# An antibody Fv against an Enterobacteriaceae head-tail connector protein

This site on an Enterobacteriaceae head-tail connector protein posed a mixed chemical problem. It combined helical surface, a glycine-containing loop and the chain's amino terminus, placing acidic, basic and nonpolar groups close together. Any polar group a binder covered would need a partner to replace the water it lost.

Target sequence: MITVSLDEVKNHLRIDHDIFDNDLTLKLQAAEARVLAHCQGTDFNKLNDQEILLIKAAMLNLIGFMDRVRAGEERDDKNYLPPSVHQLLMPFRTPGII

Starting Fv: VH: EVQLVESGGGLVQPGGSLRLSCAASGFSIDDYTIHWVRQAPGKGLEWVGWIDAEKGKTDYADSVKGRFTISADTSKNTAYLQMNSLRAEDTAVYYCARFTNDDAYWGQGTLVTVSS VL: DIQMTQSPSSLSASVGDRVTITCRASQDITIGLAWYQQKPGKAPKLLIYSARRLHSGVPSRFSGSGSGTDFTLTISSLQPEDFATYYCQQDYTKRYTFGQGTKVEIK

Backbone model:
Amino acid sequence: MITVSLDEVKNHLRIDHDIFDNDLTLKLQAAEARVLAHCQGTDFNKLNDQEILLIKAAMLNLIGFMDRVRAGEERDDKNYLPPSVHQLLMPFRTPGII
Amino acid sequence: EVQLVESGGGLVQPGGSLRLSCAASGFSIDDYTIHWVRQAPGKGLEWVGWIDAEKGKTDYADSVKGRFTISADTSKNTAYLQMNSLRAEDTAVYYCARFTNDDAYWGQGTLVTVSS
Amino acid sequence: DIQMTQSPSSLSASVGDRVTITCRASQDITIGLAWYQQKPGKAPKLLIYSARRLHSGVPSRFSGSGSGTDFTLTISSLQPEDFATYYCQQDYTKRYTFGQGTKVEIK
């Protein structure tokens, strides 16, 4: 399984305290769901280190996007990915999720 | 449909050898790692090892390293577990399995009994 | 390797009970945890992946929670078909490890 830790999220966002941990955890869980849905049916054990970094970067970038966006600005399509995140995930396509 | 079928289990004496087969269908073993997981009678699940047939890579649990070898024949779409220097503690049902981020496919298992 | 410790090792419960099984990892595994159900003579069946995501076809009375080191499987209202052994498994690394199992028995 490939994901990111809360510490990696906080490092990505340059946060050095615990005040926002509950909010960041919710955003992490949402980003995981969206990225993992894109990668449905993928054997993560087949991936090289570079491919693993692409998936992690996609999660971190999606969390950064969510952190800047007001709650009411979320897309209606729960599978929507920002173009920069989608570009990172292009190598990990599954049938019916493009 | 994705299927995995183990075969080759049986009775073997301590110090003996046995080769298990894992015949895959519905997918290519080049595209997915194949894992071996065993379960001693009345005990829990223990990961044994995996193979990436495309890249020719394997890894093993410390309990079997040096005694067991995982290999594959892509032309037969089949993985193998060669078990050497067998011990009584290797007595188990052996499963092969394919894991993805959201799914797991297991064979039915094959029983290996190591006994005098 | 990452050690997975389940609690309890066994429990007795009645149909309709709420059942909670815990799993602790020896290090931070984020959400790299799956839950399996196994009945005698059968291969394990995936229930929960990524710590909390329900596998296709699994009844909604099953739920998973947790991240990091502490994880929980909950059965909200135990049914007759739920008497089985349950295993947690980390898939955070390629060297998978399983908990020792929790046997759920009829009271």

All structures and outcomes here were computed, and none was measured. Binder residues carry H: or L: for the heavy or light chain, numbered sequentially along each; target residues have no prefix.

## The heavy-chain edge and CDR-L2

On the matter of H:D31M, H:Y32T and H:F99L, predicted binding suffered. H:Tyr32 had rested against Asp43, while H:Asp31 and H:Phe99 had only grazed Lys46 and Asp43, respectively. The variant could not be placed reliably, so the loss could not be traced to one edit.

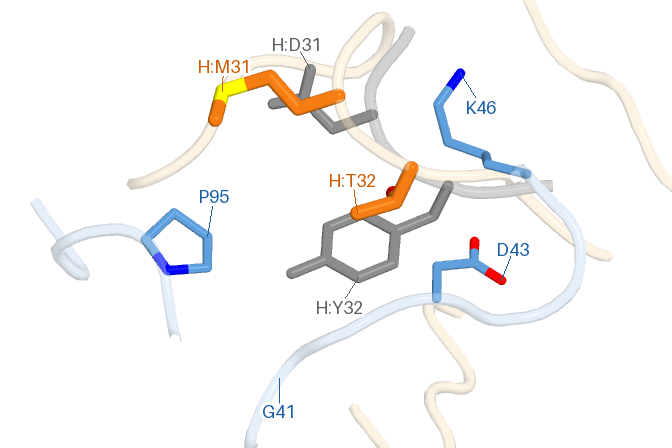
H:Y32T and H:D31M are shown with Gly41, Asp43 and Lys46, with old side chains gray, new ones orange and target residues blue. Only one of the repeated predictions is pictured each time, with dashes for its possible hydrogen bonds; a bond that most other predictions lack is treated as absent in the text.

The computed verdict on L:R52G was inconsequential, and the starting design remained the current lead. Glycine gave up a salt bridge to Glu32 and packing on Gln29, and neighboring L:Arg53 left Ala33. The ion pair apparently contributed little, as is common where water competes for both charges.

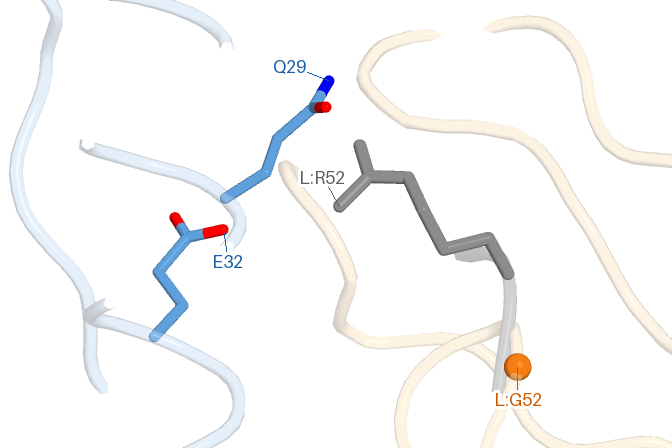
L:R52G is shown with Gln29 and Glu32.

As for L:S50G, the binder was predicted to bind better, and this variant became the current lead. Serine had brushed Met1 and Leu36, and glycine brushed only Met1. Those faint contacts did not explain the gain.

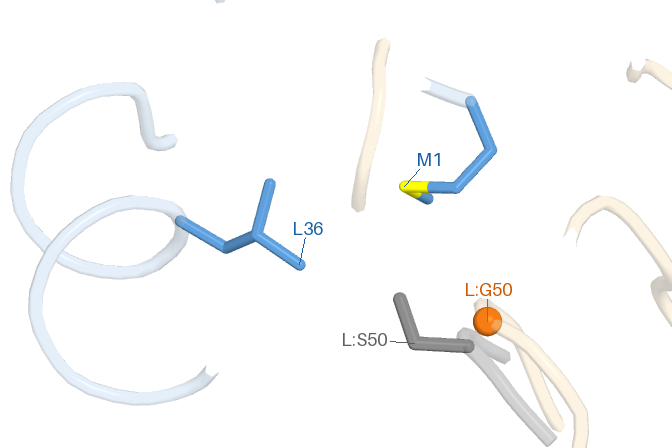
L:S50G is shown with Met1 and Leu36.

The affinity of the variant combining H:F99H, L:I31Y and L:G50R was estimated to be far lower than that of the current lead. L:Ile31 had packed against Met1, Thr3 and Glu32, and L:Gly50 had lain near Met1. Two larger side chains may have crowded that patch, but no dependable pose emerged to show it.

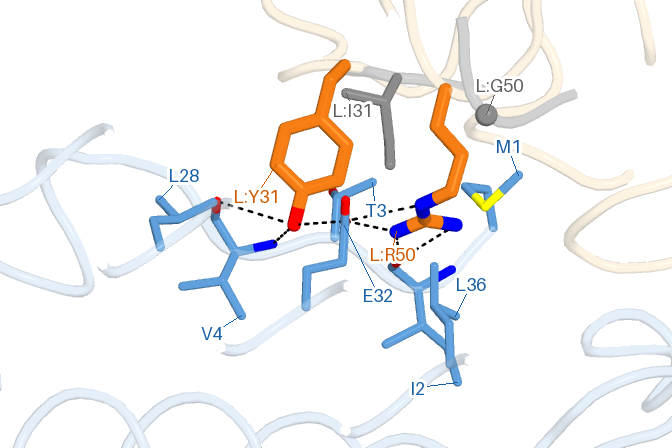
L:I31Y and L:G50R are shown with Met1, Thr3, Glu32 and Leu36.

## The Cys39–Lys46 stretch and its flanks

The call for H:D30N, H:D102N and L:K94P was that predicted binding went up, and all three were carried forward. H:Asn30 kept the backbone hydrogen bond to Lys46. H:Asn102 lost a hydrogen bond to Gln40 but still packed there and bonded to the Gly41 backbone, a job that needed no charge. L:Pro94 gave up lysine's bond to the Asn45 backbone and most of its packing.

Elsewhere, H:Asn101 gained a bond to the Thr42 backbone and L:Thr30 gained one to Glu32, while L:Arg52 lost its salt bridge. Shedding three charges may have made the surface cheaper to bury, though no edit could be credited alone.

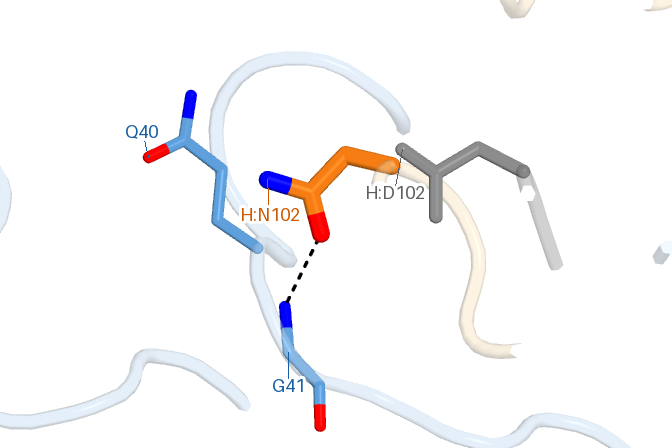
H:D102N is shown with Gln40 and Gly41.

In terms of predicted binding, H:N101Y was a step backward from the current lead. Asparagine had hydrogen-bonded to the backbones of Leu36, Cys39, Gly41 and Thr42. Tyrosine packed on Leu36 and Phe44 but kept only the main-chain bond to Thr42. A compact amide, able to donate and accept, seemed to satisfy this turn in a way that a ring could not.

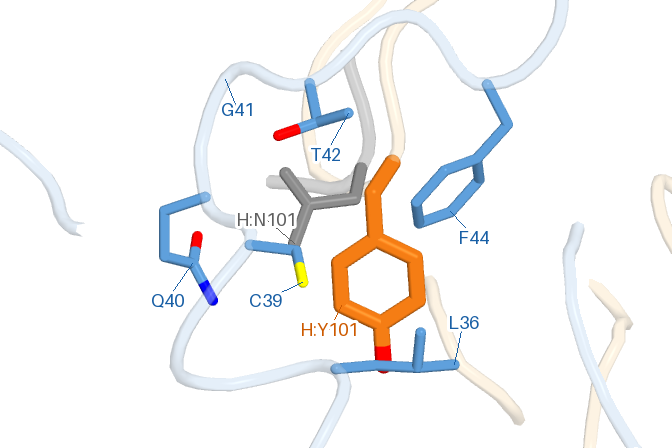
H:N101Y is shown with Leu36, Cys39, Gly41, Thr42 and Phe44.

On the matter of H:Y32R, modelled binding suffered. Tyrosine had only skimmed Gly41, Asp43 and Lys46 in the current lead, whereas arginine bonded to the Gly41 backbone and packed on Asp43. Across the interface, however, L:Thr30 lost packing on Glu32 and L:Ile31 left Ala33 and Leu36. The local gains may have come at the cost of the light chain's fit.

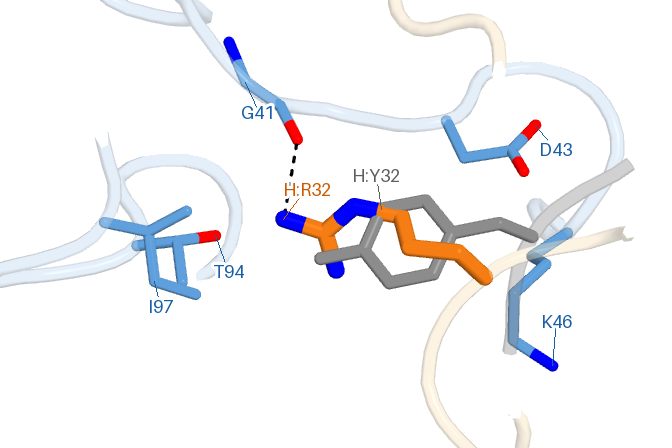
H:Y32R is shown with Gly41, Asp43 and Lys46.

The computed verdict on H:D52K was strongly detrimental. Aspartate had packed against Lys46 and formed a salt bridge with it, and the variant had no trustworthy pose. Replacing that partner with a longer, positive side chain probably introduced repulsion.

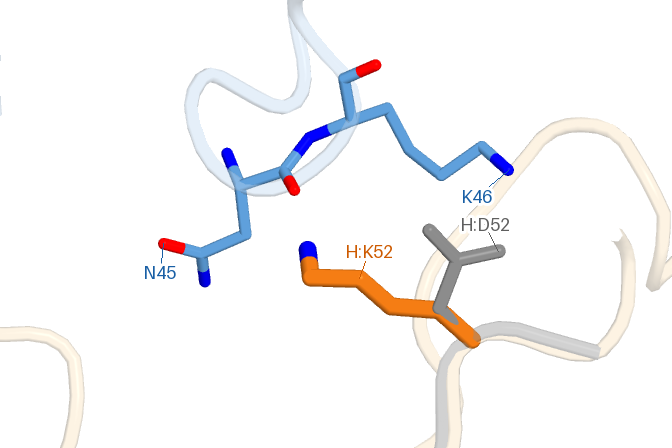
H:D52K, laid onto the earlier design's pose, is shown with Asn45 and Lys46.

As for H:N101I, L:Y49Q and L:Y92I, the binder was expected to bind worse. H:Ile101 packed on Leu36, Cys39, Gln40 and Phe44 but, like tyrosine, retained only the main-chain bond to Thr42. L:Gln49 lost a faint touch on Gln40, L:Ile92 still packed on Met1, and L:Thr30 let go of Glu32. Although the edits were not separated, the result again suggested that packing could not replace the amide's hydrogen bonds.

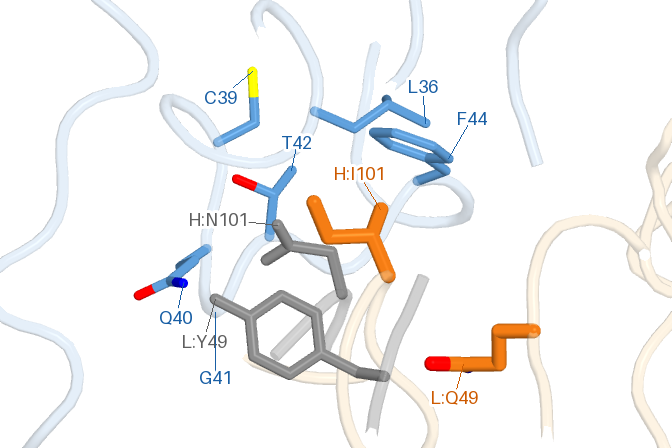
H:N101I and L:Y49Q are shown with Leu36, Cys39, Gln40, Gly41, Thr42 and Phe44.

## The Glu32 helix, Asn45 and the amino terminus

The affinity of the variant with H:D31A, L:I31N and L:P94L was estimated to be far below that of the current lead. L:Ile31 had covered Glu32, Ala33 and Leu36; asparagine instead bonded to Glu32 and touched Thr3, while L:Thr30 lost its own bond to Glu32. H:Ala31 stayed marginal to Lys46, and L:Leu94 added packing on Asn45. Lost nonpolar cover on the helix was a plausible cause, though not an isolated one.

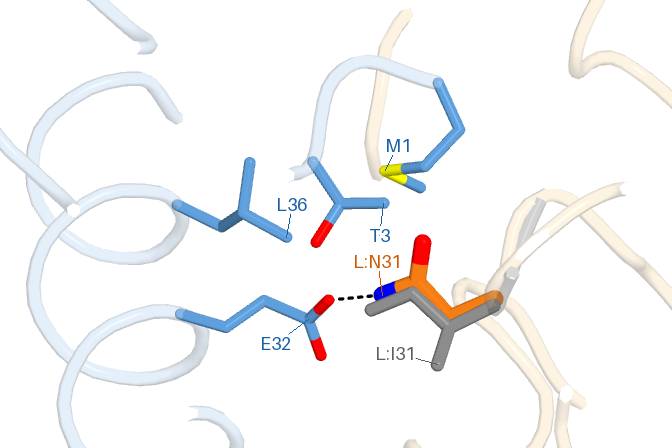
L:I31N is shown with Met1, Thr3, Glu32 and Leu36, with the old binder laid onto the new pose.

The call for H:Y32W, L:G50A and L:Y96F was that predicted binding went sharply down. H:Trp32 packed on Asp43 and L:Ala50 on Met1. L:Phe96, lacking the hydroxyl, lost the hydrogen bond to Asn45, which bonded to H:His35 instead. L:Thr30 again released Glu32, and L:Ile31 left Ala33. Added bulk may have shifted the Fv, but the contacts singled out no edit.

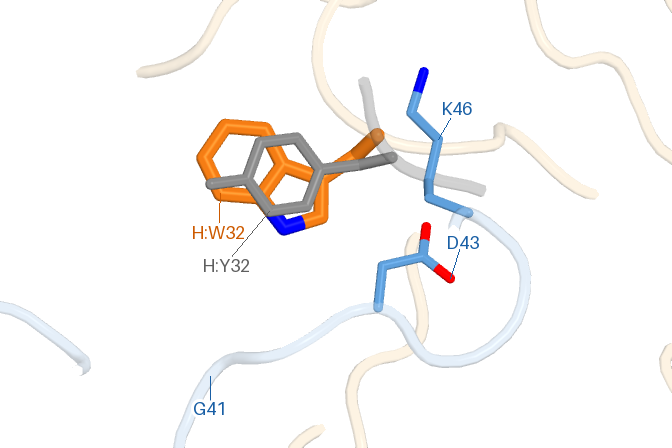
H:Y32W is shown with Gly41, Asp43 and Lys46.

In terms of expected binding, H:Y32R with L:I31T and L:Y92N was a step backward. H:Arg32 repeated its contacts with Gly41 and Asp43. L:Thr31 traded helix packing for a bond to Glu32, and L:Asn92 scarcely reached Met1, where tyrosine had packed. L:Thr30 lost Glu32, and H:Asn101 lost one bond to Thr42. Since H:Y32R had already lowered the prediction alone, the cost of the light-chain edits remained uncertain.

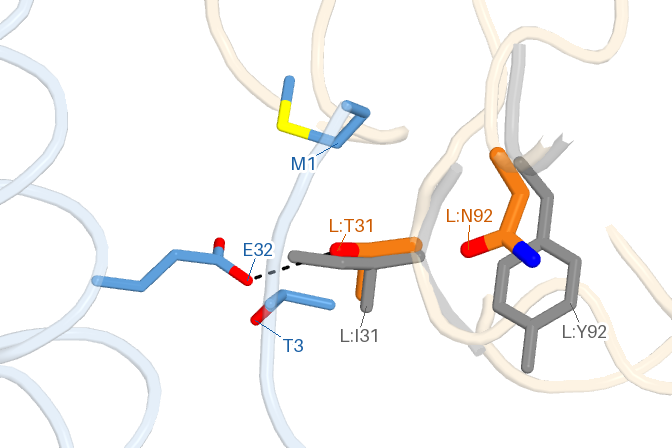
L:I31T and L:Y92N are shown with Met1, Thr3 and Glu32, with the old binder laid onto the new pose.

On the matter of L:G50S, L:R53A and L:Y96L, predicted binding improved, and this variant became the current lead. L:Arg53 had packed on Ala37 and bonded to Asn79, L:Tyr96 had bonded to Asn45, and L:Gly50 had grazed Leu36. None of the replacements held a steady contact. L:Tyr92 gained packing on Thr3, while L:Ile31 left Leu36.

These changes hardly explained the gain, although smaller side chains at L:53 and L:96 may have let the Fv settle more easily. The result did show that the Tyr96 hydrogen bond was dispensable here, and that glycine at L:50 was not required.

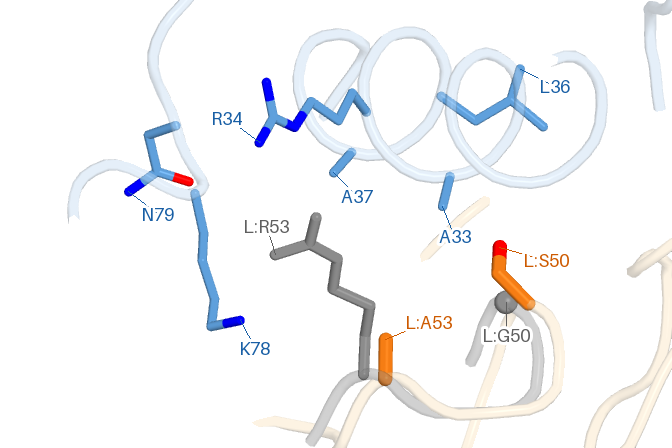
L:R53A and L:G50S are shown with Ala33, Leu36, Ala37 and Asn79.

The computed verdict on H:W50F, H:F99W and L:I31G was strongly detrimental. H:50 made no lasting contact as either residue, and H:99 remained at the fringe of Asp43. Glycine at L:31 erased packing on Gln29, Glu32 and Ala33, while L:Thr30 lost Glu32 and H:Asn101 lost a bond to Thr42. The missing isoleucine was the most visible change, but the aromatic swaps could also have disturbed the heavy-chain loops.

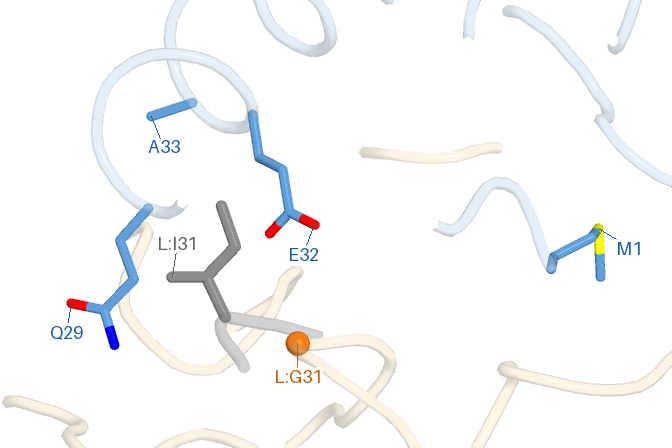
L:I31G is shown with Gln29, Glu32 and Ala33.

As for L:G32V, the binder was predicted to bind far worse. Glycine had just touched Met1, and valine made no steady contact. Around it, L:Asp91 lost its main-chain bond to Met1, L:Thr30 its bond to Glu32, and L:Ile31 its packing on Gln29. A branched side chain probably distorted the loop or crowded the target's amino terminus.

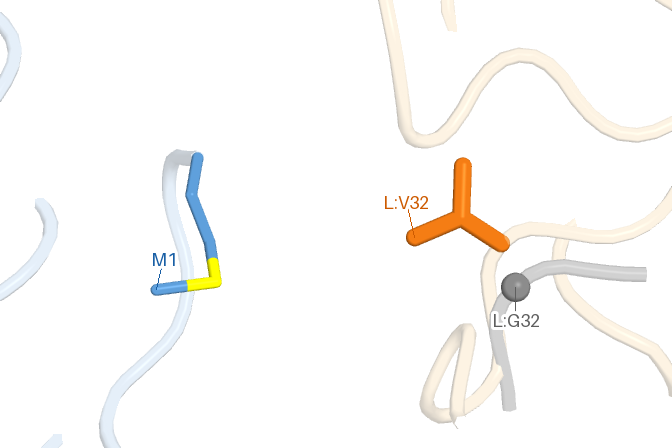
L:G32V is shown with Met1.

## What the site wanted from a binder

The best design carried H:D30N, H:D102N, L:R53A, L:K94P and L:Y96L, with L:50 back to serine. It was predicted to bind far better than the starting Fv, and its modelled interface was moderately confident.

Final Fv: VH: EVQLVESGGGLVQPGGSLRLSCAASGFSINDYTIHWVRQAPGKGLEWVGWIDAEKGKTDYADSVKGRFTISADTSKNTAYLQMNSLRAEDTAVYYCARFTNNDAYWGQGTLVTVSS VL: DIQMTQSPSSLSASVGDRVTITCRASQDITIGLAWYQQKPGKAPKLLIYSARALHSGVPSRFSGSGSGTDFTLTISSLQPEDFATYYCQQDYTPRLTFGQGTKVEIK

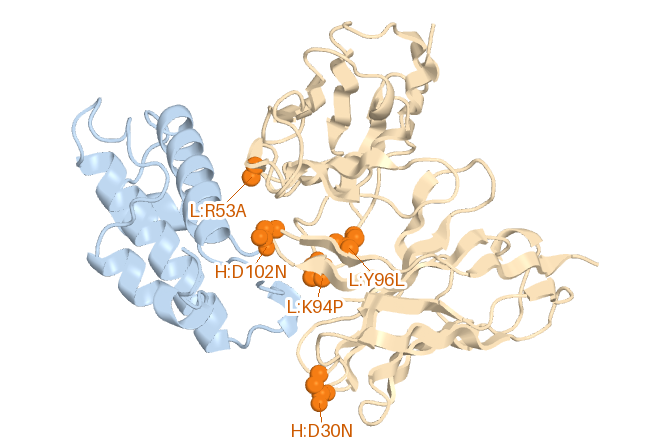
The final complex is shown with the target pale blue, the binder pale orange and side chains that differ from the start as orange spheres.

On the heavy chain, the predictions favored a small amide at H:101 to bond with the target backbone from Leu36 to Thr42, and an acid at H:52 facing Lys46. H:Glu54 also paired with Lys46, and H:Thr33 bonded to Asp43, though neither was varied. Neutral asparagines served at H:30 and H:102.

On the light chain, they favored glycine at L:32 and, on evidence from combined edits only, nonpolar isoleucine at L:31 against the helix. L:Asp91 and L:Tyr92 held Met1 through their main chains. L:Thr30's contact with Glu32 weakened or vanished in many poorer variants, making it worth preserving.

The predictions disfavored a positive charge at H:52, tyrosine or isoleucine at H:101, valine at L:32, and every variant that replaced H:Tyr32. They gave little reason to protect the polar contacts of L:Arg52, L:Arg53, L:Lys94 or L:Tyr96, and repeatedly favored the existing backbone bonds and helix packing over new contacts gained at their expense.